# Designing a nanobody against a bacterial anaerobic benzoate catabolism transcriptional regulator

Target, the anaerobic benzoate catabolism transcriptional regulator: MKLRIQLGLNVQEIRRSRGISQEALAHAADIDRGYVGKIENAKHAATIDVIEAIAKALDTEPMELLKPRC

Starting nanobody (numbered sequentially along the chain): QVQLVESGGSLVQPGGSLRLSCAASGRTADLLVMGWFRQAPGKEREFVAAIKLRGGTTNYADSAKGRFTLSRDNTKNTVYLQMNSLKPDDTAVYYCAALALNIEMRNPSHVHYWGQGTQVTVSS

Predicted structure:
Amino acid sequence: MKLRIQLGLNVQEIRRSRGISQEALAHAADIDRGYVGKIENAKHAATIDVIEAIAKALDTEPMELLKPRC
Amino acid sequence: QVQLVESGGSLVQPGGSLRLSCAASGRTADLLVMGWFRQAPGKEREFVAAIKLRGGTTNYADSAKGRFTLSRDNTKNTVYLQMNSLKPDDTAVYYCAALALNIEMRNPSHVHYWGQGTQVTVSS
């Protein structure tokens, strides 16, 4: 599975499991409102800095966002 | 998926003290911040105090600093608000609040979970 797709699915799974909107996650990570949606749908390449910001907003390790699914 | 249950609200005289508690149940492993807001009649809900559940960092509104102390039981998902030197202006419904994101708890619109509220009345 492409890393971009794994990132998108992992971010979406964690966000949805916590009941958090894409807009709320974007605000917490200090990134553009629509950017979370693009990342989750694998429509945009995320920089290492963006991955780190999302991980910090979720209080999790960046590796958890990149781990293989299943 | 998280329920917050407040207790401890009552009628107290000015200068008195009161301890509020909030117990979280359900899917509490995802919670990152817990705290308190209050709403006086005819006013907007305002921030009082919050604690980050990892690390224990506390933050207080200016109106609470020096009089209120927020603490938690590390073995329980429970936070306490010790309110000292109470004034009539402290009369409000106090709401427990929780976040599942690592952000400052200041704006009520960003809160993910609310309790039912507990009434605190300071009679003059």
């Amino acid at each position: 599975m492409k890393l971009r797709i794994q990132l998108g699915l992992n971010v979406q799974e964690i966000r949805r499991s916590r009941g958090i909107s894409q807009e709320a996650l974007a605000h917490a990570a200090d990134i553009d409102r629509g950017y979370v949606g693009k990342i989750e749908n694998a429509k945009h390449a995320a920089t290492i800095d963006v991955i780190e910001a999302i991980a910090k907003a979720l209080d999790t390790e960046p590796m958890e966002l990149l781990k293989p699914r299943c | 998926q998280v329920q917050l249950v407040e207790s401890g609200g009552s009628l107290v005289q000015p200068g008195g003290s009161l301890r509020l508690s909030c117990a979280a149940s359900g899917r509490t492993a995802d919670l990152l911040v817990m705290g308190w807001f209050r709403q006086a009649p005819g006013k907007e809900r305002e921030f009082v105090a919050a604690i980050k559940l990892r690390g224990g960092t506390t933050n207080y509104a200016d109106s609470a600093k020096g009089r209120f102390t927020l603490s938690r039981d590390n073995t329980k998902n429970t936070v306490y608000l010790q309110m000292n030197s109470l004034k009539p202006d402290d009369t409000a419904v106090y709401y427990c609040a929780a976040l599942a994101l690592n952000i400052e708890m200041r704006n009520p619109s960003h809160v993910h979970y609310w309790g039912q509220g507990t009434q605190v009345t300071v009679s003059s």

All structures and binding outcomes described here are computational predictions, and none was measured.

1. The first trial, Arg54→Tyr/Leu101→Tyr, was predicted to destabilize the complex relative to the starting design, which served as the reference. In that design, Arg54 of CDR2 formed a salt bridge with target Asp59 and a hydrogen bond to its backbone. Leu101 of CDR3 rested on a nonpolar patch made by target Ile20, Ala24 and Ala28. The variant could not be placed reliably on the target. It had lost a positive charge at one site and gained a bulky ring at the other, and this trial could not separate the two effects.

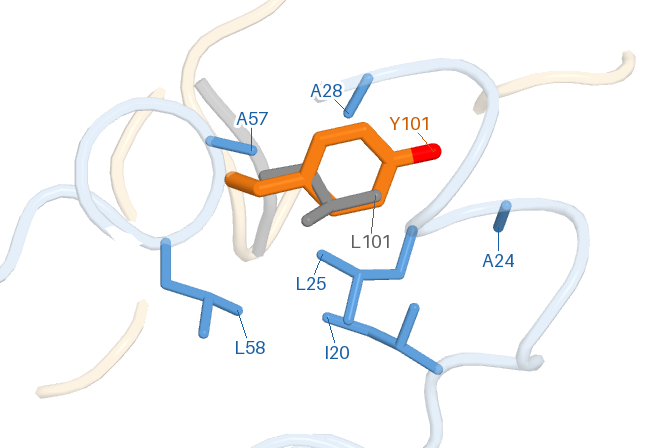
Leu101→Tyr, with the variant laid onto the earlier design's pose, showing the old side chain in gray, the new one in orange and target residues including Ile20, Ala24 and Ala28 in blue. Dashes in these pictures mark polar contacts in a single prediction; some don't hold up in repeat predictions, and the text doesn't count them.

2. Arg54→Tyr on its own was expected to reduce affinity. Again the model found no dependable binding arrangement. Tyrosine can donate a hydrogen bond, but it cannot replace arginine's charge pairing with the carboxylate of target Asp59. The likely reading was that this salt bridge helped hold CDR2 against the target.

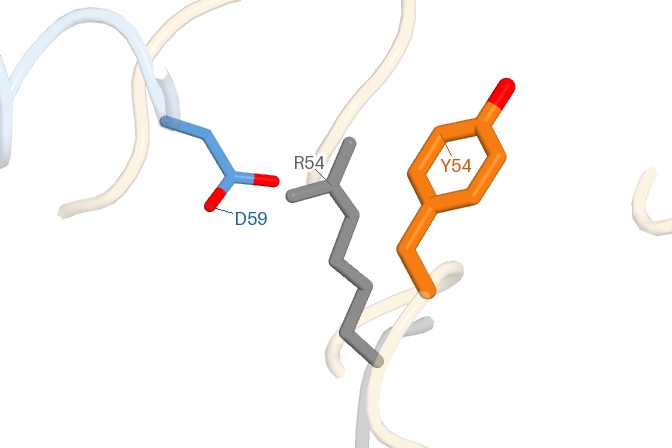
Arg54→Tyr beside target Asp59.

3. Leu101→Ile made the nanobody less likely to bind, by the model. Leucine had covered target Ile20, Ala24 and Ala28, whereas the isoleucine variant had no well-defined position on the target. The two side chains have the same size and similar hydrophobicity, but isoleucine branches at the β-carbon, next to the backbone. This suggested that the patch was selective for shape.

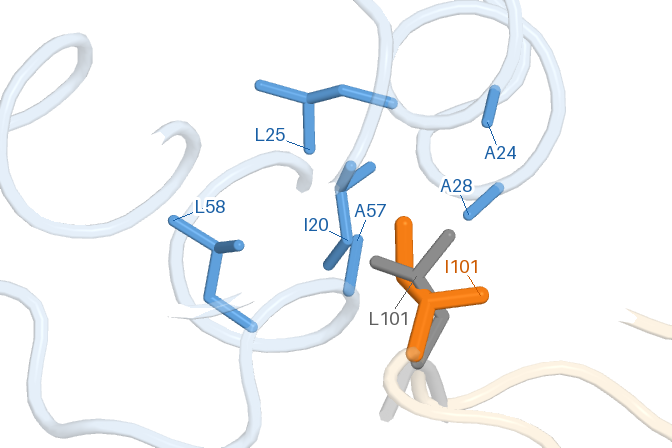
Leu101→Ile among target Ile20, Ala24, Leu25, Ala28, Ala57 and Leu58.

4. The calculation disfavored Asn102→Ile. This CDR3 asparagine lay against target Ala57 at the end of a helix. Its side chain hydrogen-bonded to the backbone of target Lys56, and its own backbone bonded to that of Ala57. With isoleucine, the docking became uncertain. Helix ends expose backbone carbonyls that an amide can satisfy and a hydrocarbon cannot, which probably accounted for the loss.

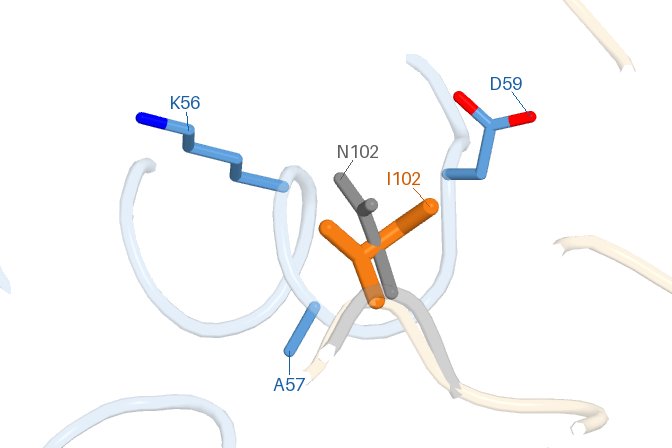
Asn102→Ile near target Lys56, Ala57 and Asp59.

5. Leu31→Ile/Ile103→Met was predicted to stabilize the complex. Position 31, in CDR1, made no consistent contact with the target as either residue. In CDR3, Ile103 had touched only target Ala28, while the longer, more flexible methionine reached His27 as well. Binder Arg27 no longer leaned on target Ser17. The wider coverage by methionine was a plausible source of the gain, but neither change was tested alone, and residue 31 could have acted through the shape of its loop. Both were carried forward in the new reference.

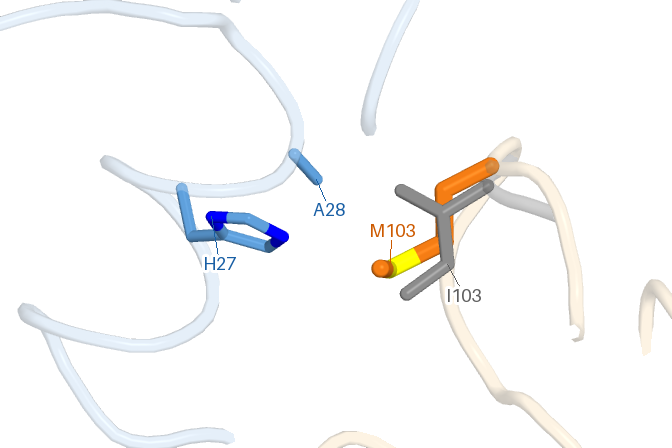
Ile103→Met beside target His27 and Ala28.

6. Asn102→Gln was expected to reduce affinity sharply. Asparagine's hydrogen bonds to the backbone of target Lys56 and Ala57 gave way to a complex that the model could not define with confidence. Glutamine keeps the amide but carries it one methylene farther out. The right functional group therefore seemed insufficient here unless it was also held at the right distance.

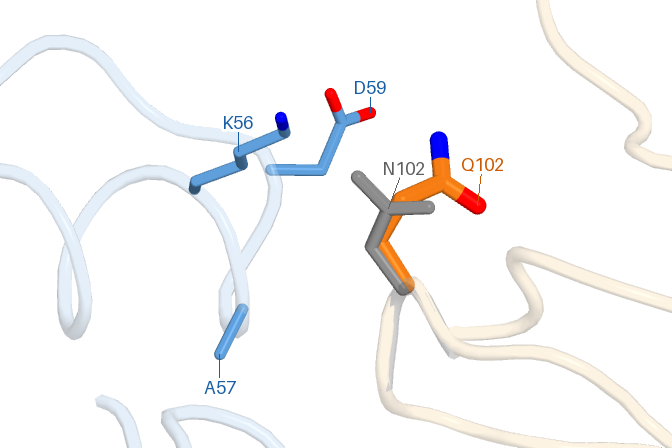
Asn102→Gln near target Lys56, Ala57 and Asp59.

7. With Asp30→Pro, the nanobody was more likely to bind, by the model. Both residues lay against target Arg18 from CDR1, and the aspartate had formed no salt bridge with it despite their opposite charges. A hydrogen bond from binder Arg27 to the backbone of target Ser17 disappeared, so the contacts did not explain the improvement. Proline may have steadied the loop or offered a better surface to the aliphatic part of the arginine. This variant became the reference.

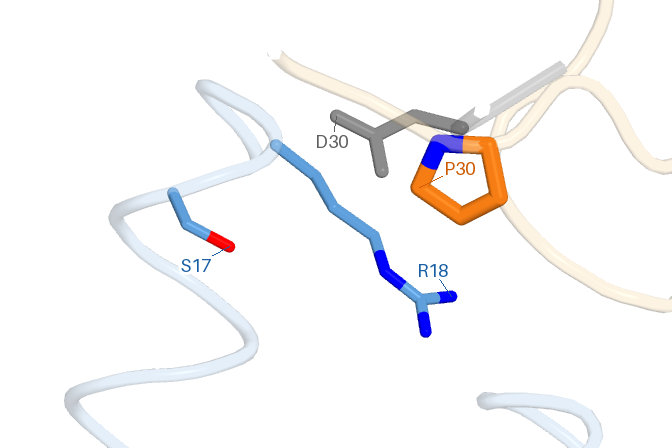
Asp30→Pro next to target Ser17 and Arg18.

8. Thr28→Ser/Pro30→Tyr left the predicted stability of the complex essentially unchanged. Thr28, in CDR1, had only grazed target Ser17, and serine made no lasting contact. Tyr30 lay against target Arg18, as proline had. An aromatic ring is a reasonable partner for arginine, and the result suggested that proline's rigidity was not indispensable, at least alongside Ser28. The reference kept Thr28 and Pro30.

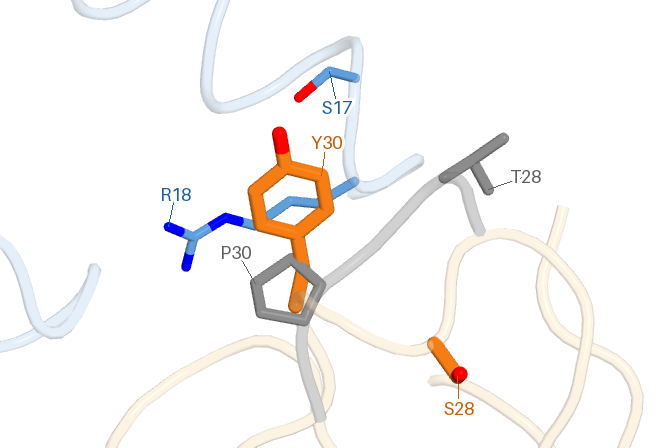
Thr28→Ser/Pro30→Tyr near target Ser17 and Arg18.

9. Tyr113→Gln was predicted to destabilize the complex. In the reference, this tyrosine at the end of CDR3 hydrogen-bonded to the backbone of target Arg18. Glutamine made no persistent contact with the target. Although it can also donate a hydrogen bond, it is shorter and more flexible, and it presumably could not hold a donor where the ring had held the hydroxyl.

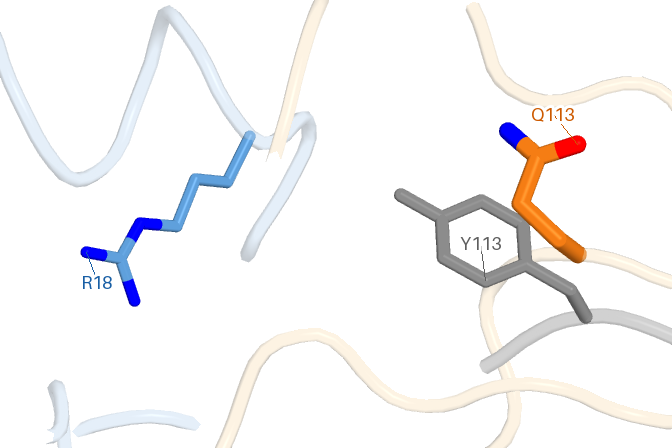
Tyr113→Gln near target Arg18.

10. Ala100→Val was expected to enhance affinity substantially. The CDR3 alanine had made a hydrogen bond through its backbone to target Arg18 and had touched both Arg18 and Ile20. Valine kept the bond and the packing with Arg18 but no longer touched Ile20, and neighboring binder Leu101 lost its contact with target Ala24. These contacts alone did not account for so large a gain. The extra methyl groups may have fitted more snugly against Arg18, or the β-branch may have restricted the loop to a favorable conformation. Val100 was carried into the reference.

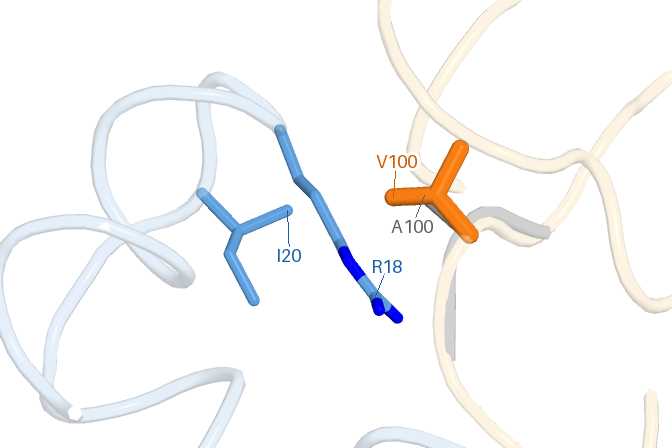
Ala100→Val beside target Arg18 and Ile20.

11. Leu101→Ile/Tyr113→Arg was strongly disfavored by the calculation. In the current reference, Leu101 sat among target Ile20, Leu25, Ala28 and Leu58. Isoleucine retained Ile20 and Ala28 but reached neither target leucine. Arg113 made no stable contact in place of tyrosine's bond to the Arg18 backbone, and binder His110 lost its hydrogen bond to target His27. Both altered positions gave up interactions, so the penalty could not be assigned to either from this trial.

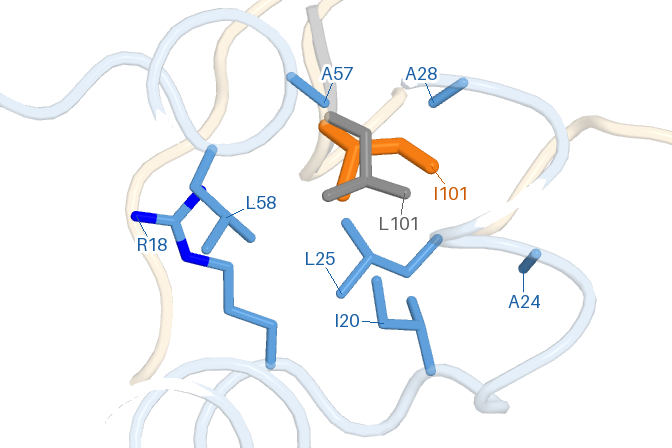
Leu101→Ile among target residues including Ile20, Leu25, Ala28 and Leu58.

12. Leu101→Lys made binding far less likely, by the model. Leucine had occupied the hydrophobic pocket lined by target Ile20, Leu25, Ala28 and Leu58, and the lysine variant yielded no trustworthy arrangement of the complex. Burying an ammonium group there would mean stripping away its water with no acidic partner to compensate, a likely reason for the large penalty.

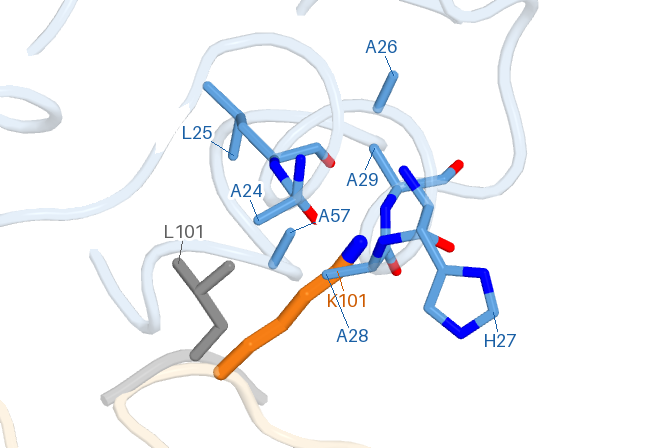
Leu101→Lys, with the variant laid onto the earlier design's pose, near target residues Ala24 through Ala29 and Ala57.

13. Leu101→Ile, made alone in the current reference, was predicted to destabilize the complex severely. Unlike in trial 3, the variant had a defined position on the target. Isoleucine touched target Ile20 and Ala28 but missed Leu25 and Leu58, just as in trial 11, so this change was enough for a large loss without Arg113. Leucine's fork lies farther from the backbone, which apparently let it fill the deeper part of the pocket.

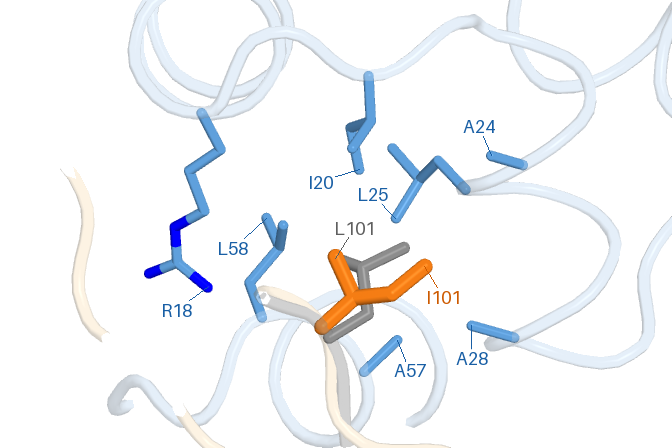
Leu101→Ile with target Arg18, Ile20, Ala24, Leu25, Ala28, Ala57 and Leu58.

14. Asn102→Ser was expected to reduce affinity greatly. Asparagine had tied CDR3 to the backbone of target Lys56 and Ala57, and with serine the model could not settle on a binding mode. The hydroxyl was probably too close to the nanobody backbone to replace the bond to Lys56. Taken with isoleucine and glutamine, this pointed to a need for both the polarity and the length of asparagine.

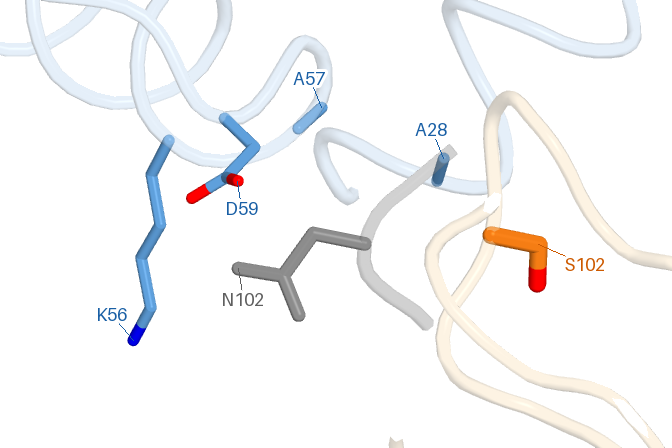
Asn102→Ser, with the variant laid onto the earlier design's pose, near target Ala28, Lys56, Ala57 and Asp59.

15. Tyr113→Asp was disfavored by the calculation. The hydrogen bond to the backbone of target Arg18 was lost, and aspartate found no regular partner, even with that positively charged residue nearby. Binder Leu101 also lost contact with target Leu58. As with glutamine and arginine, the simplest inference was that the replacement could not reproduce the placement of tyrosine's hydroxyl.

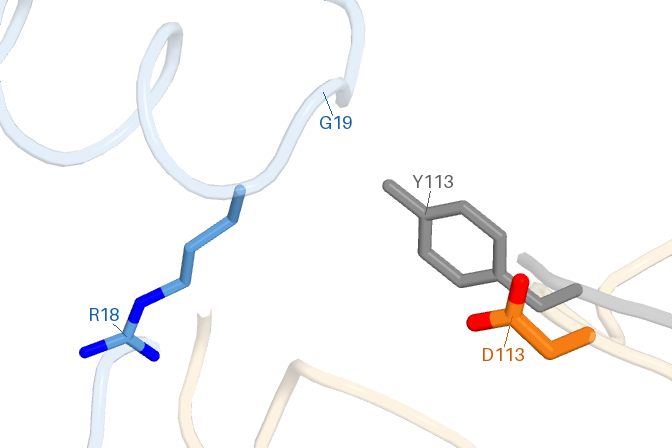
Tyr113→Asp near target Arg18 and Gly19.

16. Leu101→Val was predicted to destabilize the complex markedly. Valine touched only target Ala28, giving up leucine's contacts with Ile20, Leu25 and Leu58. Being β-branched like isoleucine and a carbon smaller, it presumably left much of the pocket empty. The side chain that had helped at position 100 was thus a poor fit just one residue along.

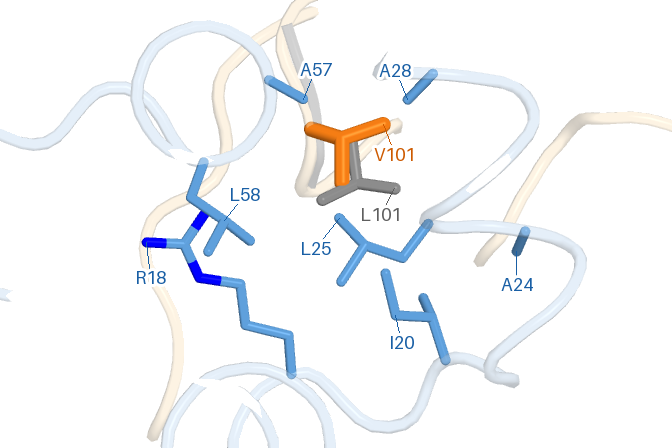
Leu101→Val among target residues including Ile20, Leu25, Ala28 and Leu58.

17. Arg54→Ser/Val100→Tyr left the nanobody much less likely to bind, by the model. Ser54 only brushed target Asp59, and the salt bridge was gone. Tyr100 kept the backbone hydrogen bond and packing with target Arg18 and added contact with Ile20. Elsewhere in the nanobody, Leu101 traded target Leu58 for Ala24, His110 lost its bond to target His27, and Tyr113 lost its bond to the Arg18 backbone. The bulky ring may have displaced CDR3, but the missing charge was also a plausible cause, and the two were not separated.

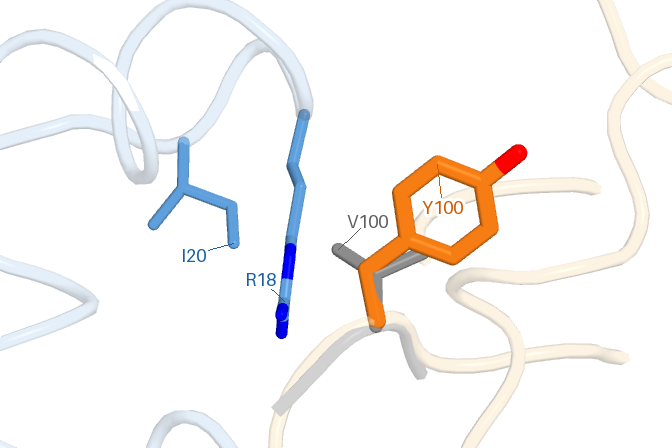
Val100→Tyr beside target Arg18 and Ile20.

18. A large drop in affinity was expected for Pro30→Leu. Leucine still lay against target Arg18, but adjacent binder Ala29 no longer did. Binder Arg27 regained its hydrogen bond to the backbone of target Ser17, and Leu101 regained contact with target Ala24. These shifts suggested a rearranged CDR1 but did not clearly explain the size of the loss. Lost rigidity was an incomplete explanation too, since tyrosine had been tolerated here in trial 8, though with Ser28 and before Val100 was introduced.

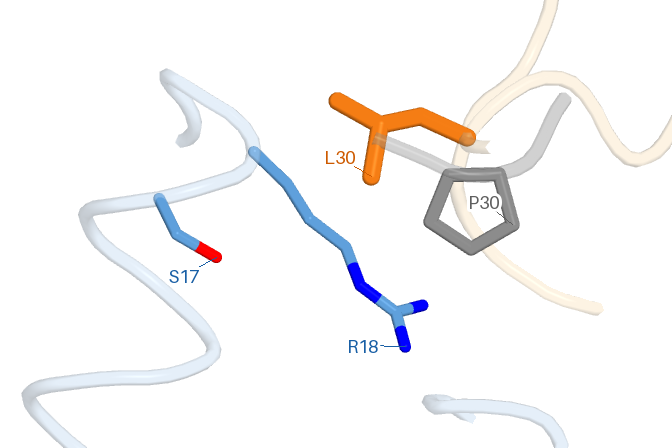
Pro30→Leu next to target Ser17 and Arg18.

The best design overall was the reference established in trial 10, carrying Asp30→Pro/Leu31→Ile/Ala100→Val/Ile103→Met. It was predicted to bind far more favorably than the starting nanobody, with a confidently modelled interface.

Final nanobody: QVQLVESGGSLVQPGGSLRLSCAASGRTAPILVMGWFRQAPGKEREFVAAIKLRGGTTNYADSAKGRFTLSRDNTKNTVYLQMNSLKPDDTAVYYCAALVLNMEMRNPSHVHYWGQGTQVTVSS

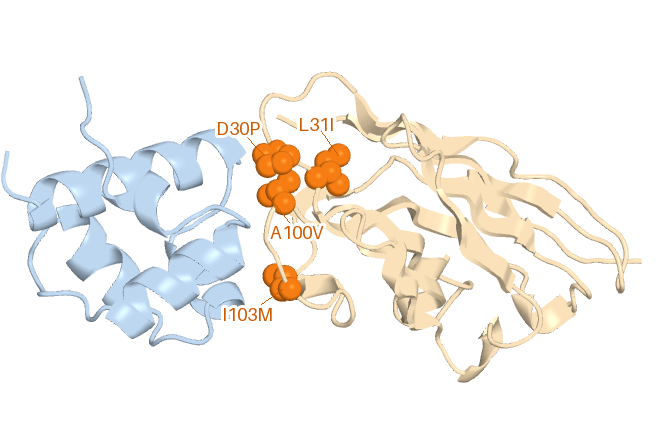
The final complex, with the target in pale blue, the nanobody in pale orange and the side chains that differ from the start as orange spheres.

For this target, the predictions favored a closely fitted CDR3. Its core was leucine at 101, filling the pocket of target Ile20, Leu25, Ala28 and Leu58, and asparagine at 102, bonding to the backbone of target Lys56 and Ala57. Around target Arg18, they favored valine at 100, tyrosine at 113 to reach the backbone, and proline at 30 in CDR1. In CDR2, they favored arginine at 54 to pair with target Asp59. Methionine at 103, spanning target His27 and Ala28, was favored in combination with Ile31. The modelled interface also included binder Gln1 against target Gly19, Ala29 against Arg18, Leu32 against Asp59, His110 bonded to His27 and His112 against Ile20, but these positions were never varied.

The predictions argued against β-branched or charged side chains at 101, longer, shorter or nonpolar replacements at 102, removing the charge at 54 or the tyrosine at 113, and leucine at 30. Even substitutions as conservative as leucine to isoleucine or asparagine to glutamine were disfavored in the core, so side-chain length and branching appeared to matter there as much as chemical class.